Scientist: The target is deoxyribose-phosphate aldolase from Sarcocystidae: MDAEQQACRAYVARRVISLIDATDLSEGSTEQSVTKLCEDALKIPRAAAVCVWPSAVKFIKKVLPSRLPEAAELTVATVLNFPSGKGSVEVVTSEALRALSDGADELDLVVDWELLNRDANAGEAALRTLVSAVRKVSGSAVLKVILETGMLSSDVPDLVVRASKAALESGADMLKTSTGKVTVNATLPAVRDMCRAIKEYQEVHKDSRIVGIKIAGGVKSLDVCAQYLNLVSDALGADFVTKRTFRIGASSLLAGAREFVL

The starting nanobody, numbered sequentially along its chain, is: EVQLVESGGGLVQAGGSLRLSCVASGIKLSIFGSAWYRQPPGNERDWVATIMIDETKYADSVKGRFTVSRDNAKNTLYLQMNSLEPEDTATYYCWDFIKSIWGQGTLVTVSS

Structure prediction before any mutation:
């Protein structure tokens, strides 16, 4: 591989790394595994954020910096109503308040996607109620709404677009595809529909509000990541691809991308 | 099957123009990075131009004369070559950074 090929591979890898929410949502998550995740996320170039269980937020924000000072600079995302999407508004808003009190910067909220499938009107209404309630208590935290797009029925016309618009109108800062805990996670058709919803939302809401997208579940290689980046760049423009507007949620992609830098 | 197919080469007089195409099949062409290379007769393959998501780069010998571009809808990479010189005579190849694959090449001959 010549010097220009090497430099381009390194540039591509650095670009992708800056968009990763480095994720540990395993059942075997420990303080040791979370520390390792944070160390890997902090290597140069840095990941966009870490994404962890709510119980790990306080550790990262209030304990870990005593021996890893750079951890104070990490953006910490956590999950709400995860993975089922079936919690009551009261339970989920309590989860949000606790995560924020522990220091969470970003909140990834699961909606009742099974209800969306059973009754699109009732599911949309429930989504709007839940997202609005969480938005009201989340202040300036970034709110990502997980639609579980791979599980939404293709038999209901435009269900992904419909749910995406409802989430944005209810205060979501980012649309997120998937929990990673189901049989079908991110897909290219679903991401295309999410991009359509974002574009239509931005055309109607001529304001300074920045909205974005997070791709999660099954993004294990740069090749898979490139397919989603191509799609989003084509739909929303190359300038849309920044850590404020585009994220990749992955547990293994970071290590693979760092090998391309070295 | 994944492949890149270059076309648009041919014979042209000095000062002329050609547009090369590279069509990807079996994979969506990567916006992360694609490149044009050329191999002059009897010489090694040289880098010509690179297009990335937010940047283009050119070898000094082609700056201001060549333009790389991409049409994502057609899954095609382009190289517009203007003010051609005999020294531009080469087989031109496209290369994809993610799959690390080459096309078969298209021959450009610039006569004086």

Colleague: All structures and binding effects here are computational predictions, with no experimental measurements behind them.

Scientist: Do Asp54Ile and Ile98Gln reduce binding to the target?

Colleague: Yes, predicted binding drops, so the starting design remains the parent. Asp54 in CDR2 hydrogen-bonds to target Tyr11 and forms a salt bridge with Arg15, while Ile98 in CDR3 rests against target Asp223 and Ala226. Isoleucine cannot make those polar bonds, and glutamine is less hydrophobic, but with no reliable pose either explanation is tentative.

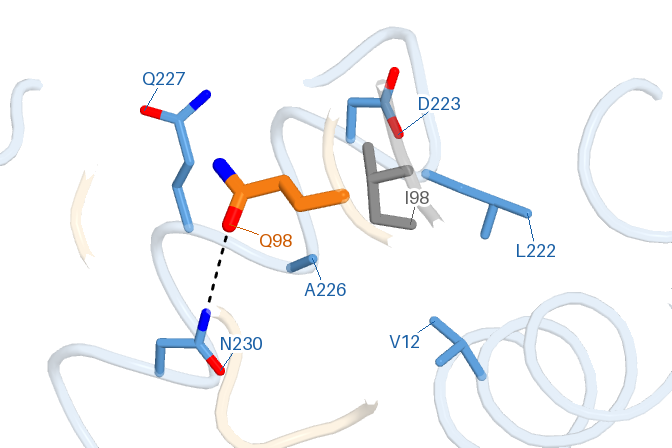
Ile98Gln near target Leu222, Asp223 and Ala226, with the old side chain gray, the new one orange and target residues blue. In every panel, a dashed line is a polar contact in that particular model; the discussion ignores those that don't recur across predictions.

Scientist: Explain briefly how Gly33Asn, Ile53Ser and Asp54Ile change binding.

Colleague: They are predicted to erode it severely, and the parent stands. Gly33 in CDR1 only grazes target Cys8, and Ile53 in CDR2 brushes target Tyr11, Arg15 and Ala238. Again no dependable pose emerges. Losing the binder's charge at 54 is a shared suspect, though neither design isolates it.

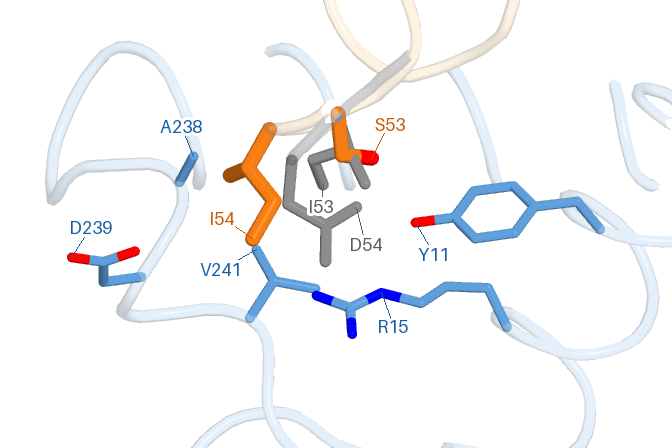
Ile53Ser and Asp54Ile, overlaid on the parent's pose, near target Tyr11, Arg15 and Ala238.

Scientist: Do Ser30Asn and Asp54Glu give better affinity than the parent has?

Colleague: No, predicted affinity is about equal, so neither is kept. Binder position 30 in CDR1 skims target Asn230 with either side chain. Glu54 preserves the hydrogen bond to target Tyr11 and the salt bridge to Arg15, suggesting that the carboxylate matters more than its exact reach.

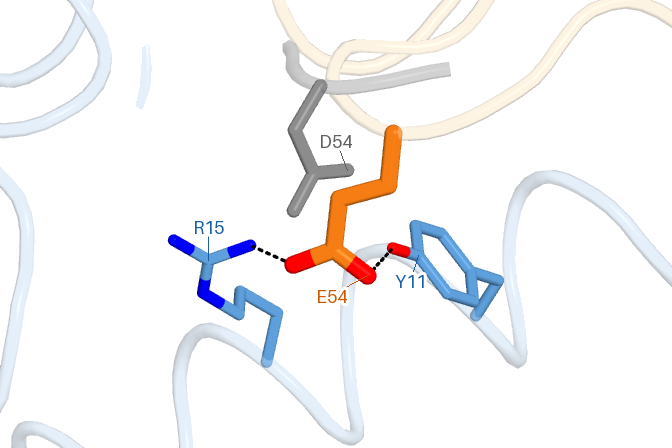
Asp54Glu beside target Tyr11 and Arg15.

Scientist: Do Ile27Leu, Lys28Thr and Ile53Leu weaken binding?

Colleague: No, they strengthen it in the prediction, and this becomes the parent. In CDR1, position 27 goes from no stable contact to grazing target Asp223, and position 28 trades a salt bridge with target Asp234 for packing against Ala226 and Gln227. Leu53 settles against target Ala238 and Val241, a hydrophobic patch that suits it. Closer packing may outweigh the lost salt bridge, but the credit belongs to the group.

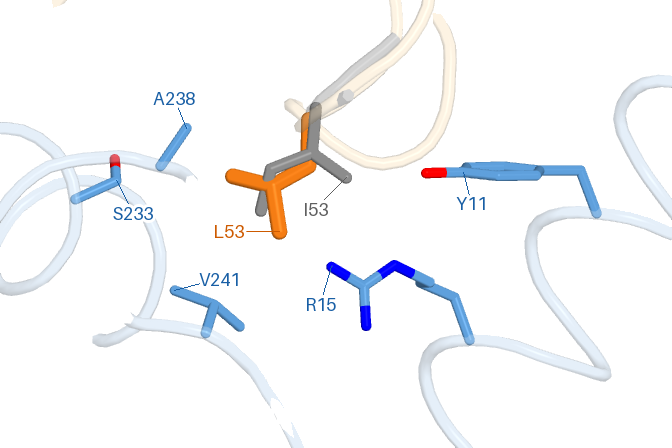
Ile53Leu with target Tyr11, Ala238 and Val241.

Scientist: How do Thr28His, Asp54Trp and Phe97Glu change binding?

Colleague: They lower predicted binding, and we keep the parent. His28 loses threonine's packing, and Trp54 lies against target Arg15 and Val241 without aspartate's polar bonds. In CDR3, Phe97 contacts target Cys8, Arg9, Val12 and Phe260, whereas Glu97 engages just Arg9, adding a salt bridge and a backbone hydrogen bond. Those gains apparently cannot cover the losses.

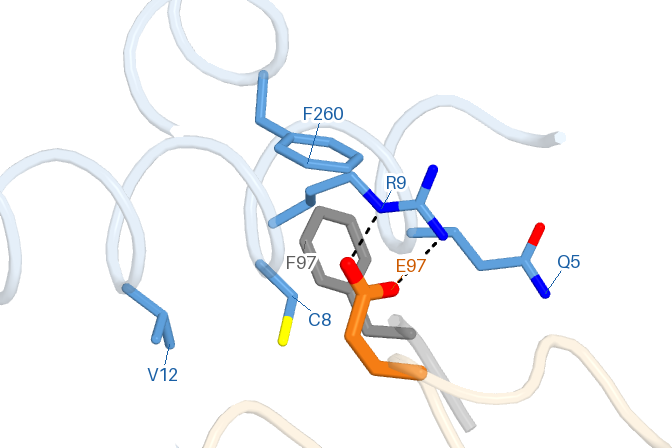
Phe97Glu among target Cys8, Arg9, Val12 and Phe260.

Scientist: Do Phe32Leu and Gly33Ala improve on the parent's affinity?

Colleague: Yes, predicted affinity is far better, and both carry forward. Phe32 in CDR1 sits against target Val12, Val16, Ala226 and Leu229. Leu32 keeps Val12 and Leu229 and adds Arg15, while Ala33 lightly touches target Cys8 and Val12. Binder Thr50 also gains a hydrogen bond to target Glu4, and Phe97 a backbone one to Arg9. A smaller hydrophobic side chain may seat the loop better between these helices, although alanine could contribute too.

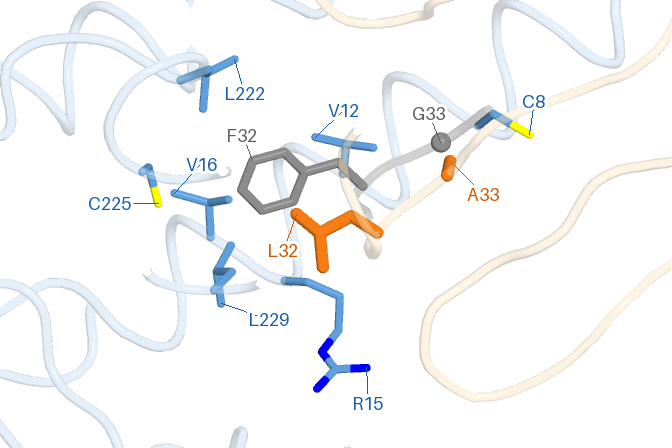
Phe32Leu and Gly33Ala near target Cys8, Val12, Arg15 and Leu229.

Scientist: Do Leu32Ile, Thr50Ser and Phe97Leu reduce binding?

Colleague: Yes, the modelled binding is weaker, so the parent stays. Ile32 moves from leucine's partners to target Ala226 and Asn230. Ser50 in CDR2 loses the hydrogen bond to target Glu4, and Leu97 contacts target Cys8, Arg9 and Val12 without the backbone bond. Binder Leu29 also loses its backbone bond to target Asn230. Even conservative substitutions seem able to unsettle these hydrogen bonds.

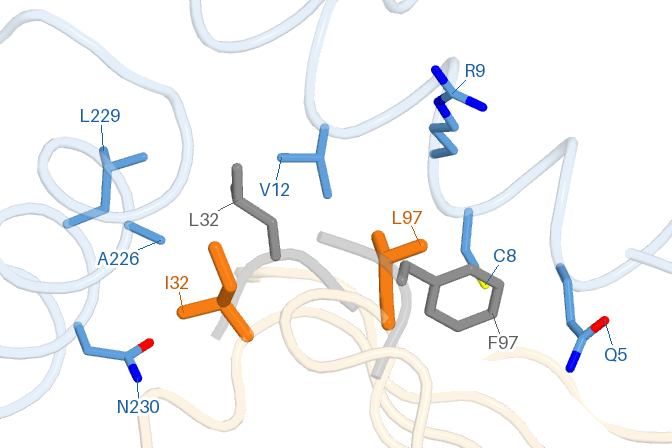
Leu32Ile and Phe97Leu with target Cys8, Arg9, Val12, Ala226 and Asn230.

Scientist: What do Leu32Ala and Leu53Gly do to binding?

Colleague: They are expected to erode it, and neither is adopted. Ala32 merely brushes target Tyr11. Gly53 makes a backbone hydrogen bond to that tyrosine but gives up the packing on target Ala238 and Val241. The binder shifts, and its Leu29 bond to target Asn230 disappears. The two leucines probably supply hydrophobic bulk that holds it in place.

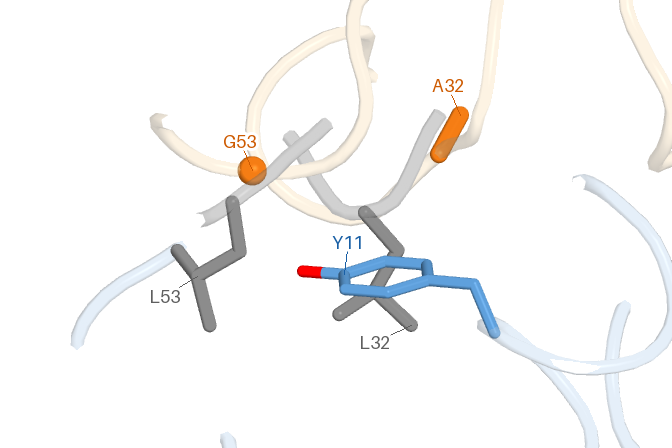
Leu53Gly and Leu32Ala near target Tyr11, with the old binder superimposed on the new pose.

Scientist: Do Ala33Lys and Ser100Asn give better affinity than the parent?

Colleague: No, predicted affinity is much poorer, with no trustworthy pose, and the parent is retained. Ala33 lies close to target Cys8 and Val12, where a long, charged lysine may not fit. Replacing Ser100 in CDR3 also puts its hydrogen bond to target Arg9 at risk, so the cause is uncertain.

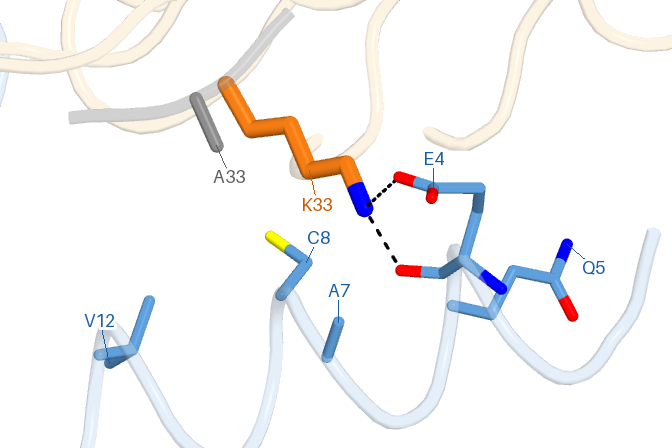
Ala33Lys near target Gln5, Cys8 and Val12.

Scientist: Does Phe97Ala reduce binding?

Colleague: No, it increases predicted binding, giving a new parent. Ala97 gives up the ring's packing against target Gln5 and Cys8 but keeps the backbone hydrogen bond to Arg9. Binder Ala33 and Met52 now pack against target Cys8, and Leu53 against Tyr11, although Ser100 loses its bond to Arg9. I infer that removing the ring lets neighbouring residues approach the helix more closely.

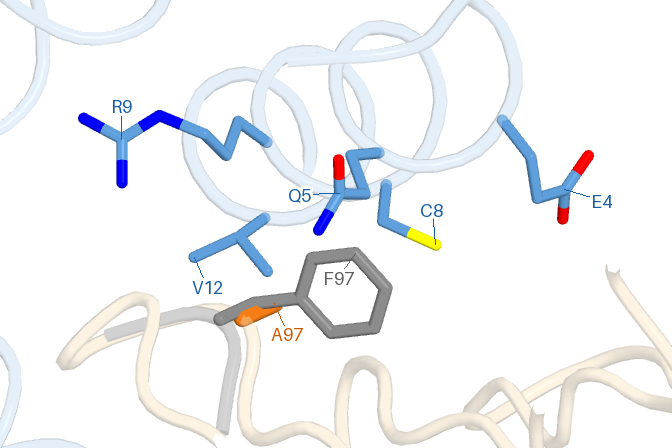
Phe97Ala beside target Gln5, Cys8 and Arg9.

Scientist: Briefly, how do Thr28Ile and Ala97Phe affect binding?

Colleague: They cut predicted binding sharply, so the parent holds. Thr28 contacts target Gln227 and Asn230, while Ile28 retains only Asn230. Phe97 presses on target Arg9 and Val12 without the backbone bond, and the recent contacts of binder Met52 with Cys8 and Leu53 with Tyr11 vanish. That fits crowding by the ring, though losing threonine's hydroxyl beside two target amides may add to the cost.

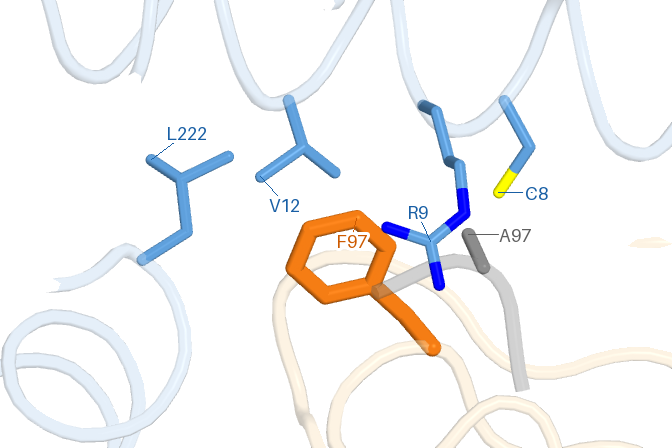
Ala97Phe with target Cys8, Arg9 and Val12.

Scientist: Does Ile98Asn give better affinity than the parent?

Colleague: No, computed affinity is about equal, and isoleucine stays. In this parent, Ile98 packs against target Val12 and Leu222. Asn98 only skims those and nearby residues, including Asp223 and Phe260. Close hydrophobic packing here therefore looks dispensable.

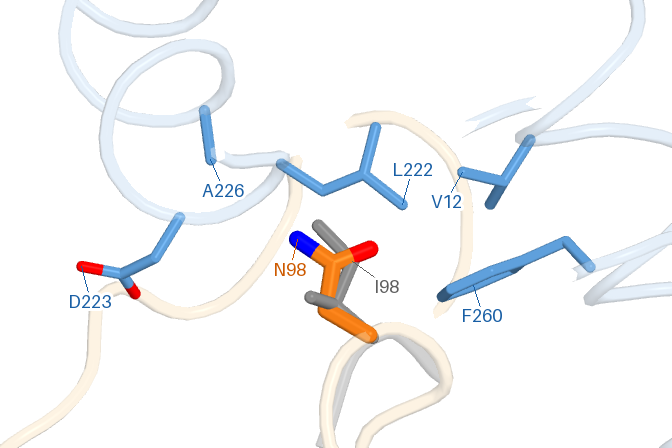
Ile98Asn among target Val12, Leu222, Asp223 and Phe260.

Scientist: Do Leu27Phe, Leu32Ile and Ala97Ile reduce binding?

Colleague: Yes, they are predicted to, and none is kept. Phe27 just grazes target Asp223, where Leu27 now has no stable contact. Ile32 keeps target Val12 and Leu229 and adds Tyr11. Ile97 packs against target Cys8, Arg9, Val12 and Phe260 but loses the backbone bond, and binder Thr50 loses its bond to target Glu4. Bulk at 97 may again interfere, though it isn't tested alone here.

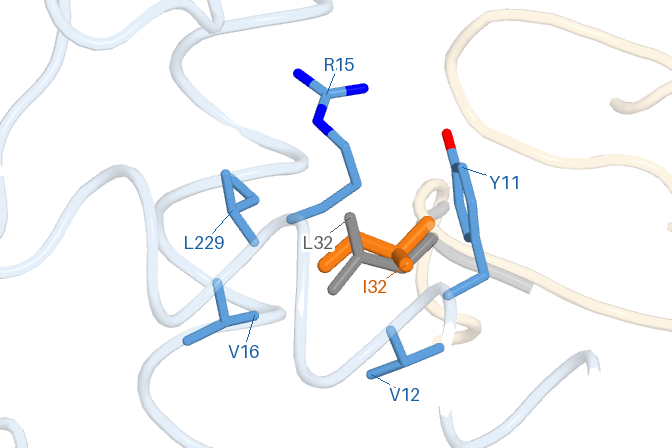
Leu32Ile beside target Tyr11, Val12 and Leu229.

Scientist: How do Thr28Asn, Leu29Ile and Ile98Leu change binding?

Colleague: They leave predicted binding about as it is, and the parent continues. Asn28 touches target Gln227 and Asn230 more lightly than threonine does. Ile29 in CDR1 keeps the hydrogen bond to target Asn230, which uses the backbone and so can survive a side-chain swap. Leu98 still meets target Leu222, exchanging Val12 for Asp223 and Phe260.

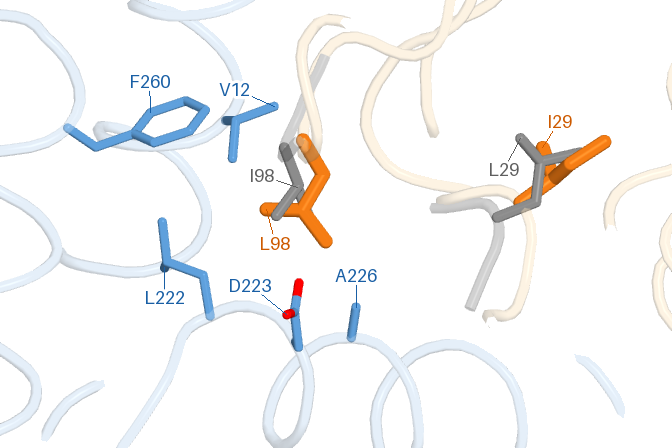
Ile98Leu and Leu29Ile, shown with target Val12, Leu222, Asp223 and Phe260.

Scientist: Does Leu32Arg improve on the parent's affinity?

Colleague: No, predicted affinity is far poorer, so leucine remains. Arg32 leaves target Val12 and Leu229 to form a salt bridge with Asp223, and binder Leu29 loses its backbone bond to target Asn230. This substitution comes alone, so the cost is its own. The new charge pair appears a poor exchange for hydrophobic packing and a well-seated loop.

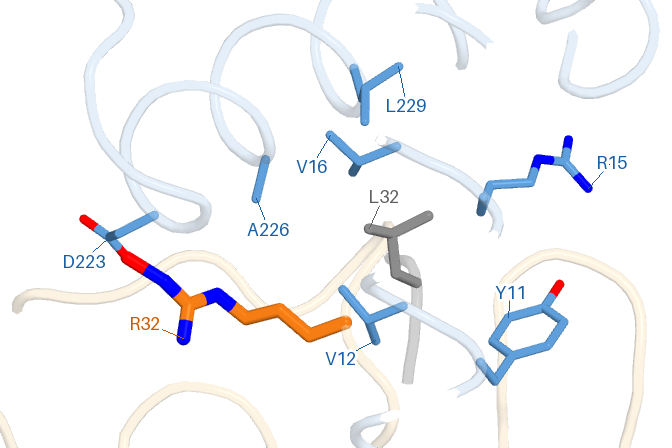
Leu32Arg with target Val12, Asp223 and Leu229.

Scientist: Does Ser100Asp reduce binding?

Colleague: No, binding holds in the prediction, and the parent is unchanged. Ser100 only brushes target Met1 and Arg9, and Asp100 adds a light touch on Gln5. No salt bridge forms with that arginine, which may explain why the added charge achieves little.

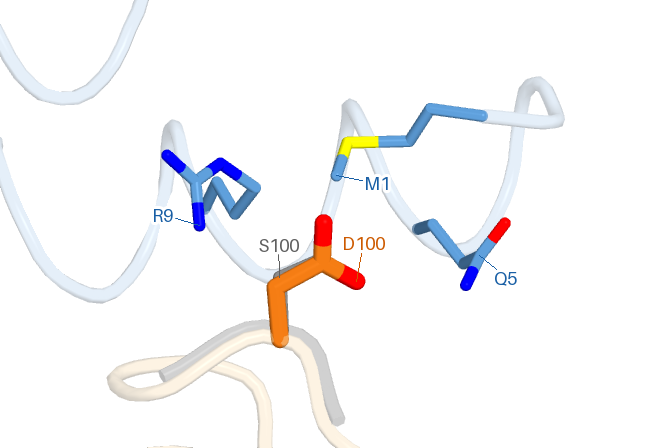
Ser100Asp near target Met1, Gln5 and Arg9.

Scientist: Which design is best overall?

Colleague: The one combining Ile27Leu, Lys28Thr, Phe32Leu, Gly33Ala, Ile53Leu and Phe97Ala. Its predicted binding is far better than the starting design's, and its interface is modelled with confidence.

Its sequence is: EVQLVESGGGLVQAGGSLRLSCVASGLTLSILASAWYRQPPGNERDWVATIMLDETKYADSVKGRFTVSRDNAKNTLYLQMNSLEPEDTATYYCWDAIKSIWGQGTLVTVSS

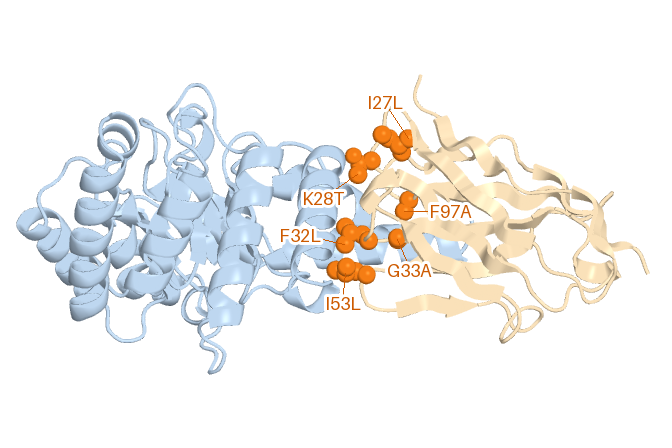
The whole final complex, with the target pale blue, the binder pale orange and side chains that differ from the start as orange spheres.

Scientist: What does this target want from a binder?

Colleague: The predictions favor moderate hydrophobic side chains surrounded by polar anchors. That means leucine at binder position 32 against target Val12 and Leu229, and leucine at 53 against Tyr11, Ala238 and Val241. They favor alanine at 33 and 97, beside the target helix carrying Cys8 and Arg9, and an acidic residue at 54 for Tyr11 and Arg15. Threonine suits 28, while 30, 98 and 100 tolerate the modest changes described.

The best model also has backbone bonds from binder positions 29 and 31 to target Asn230, and from 97 to Arg9. Binder Thr50 and Lys57 engage target Glu4, framework Tyr37 and Asn72 bond to target Asp2 and Asp234, and binder Met52 and Trp95 flank target Cys8.

The predictions argue against arginine at 32 and bulk at 97. Less firmly, since those substitutions come in groups, they discourage long side chains at 33, shrinking 32 and 53, and removing the charge at 54.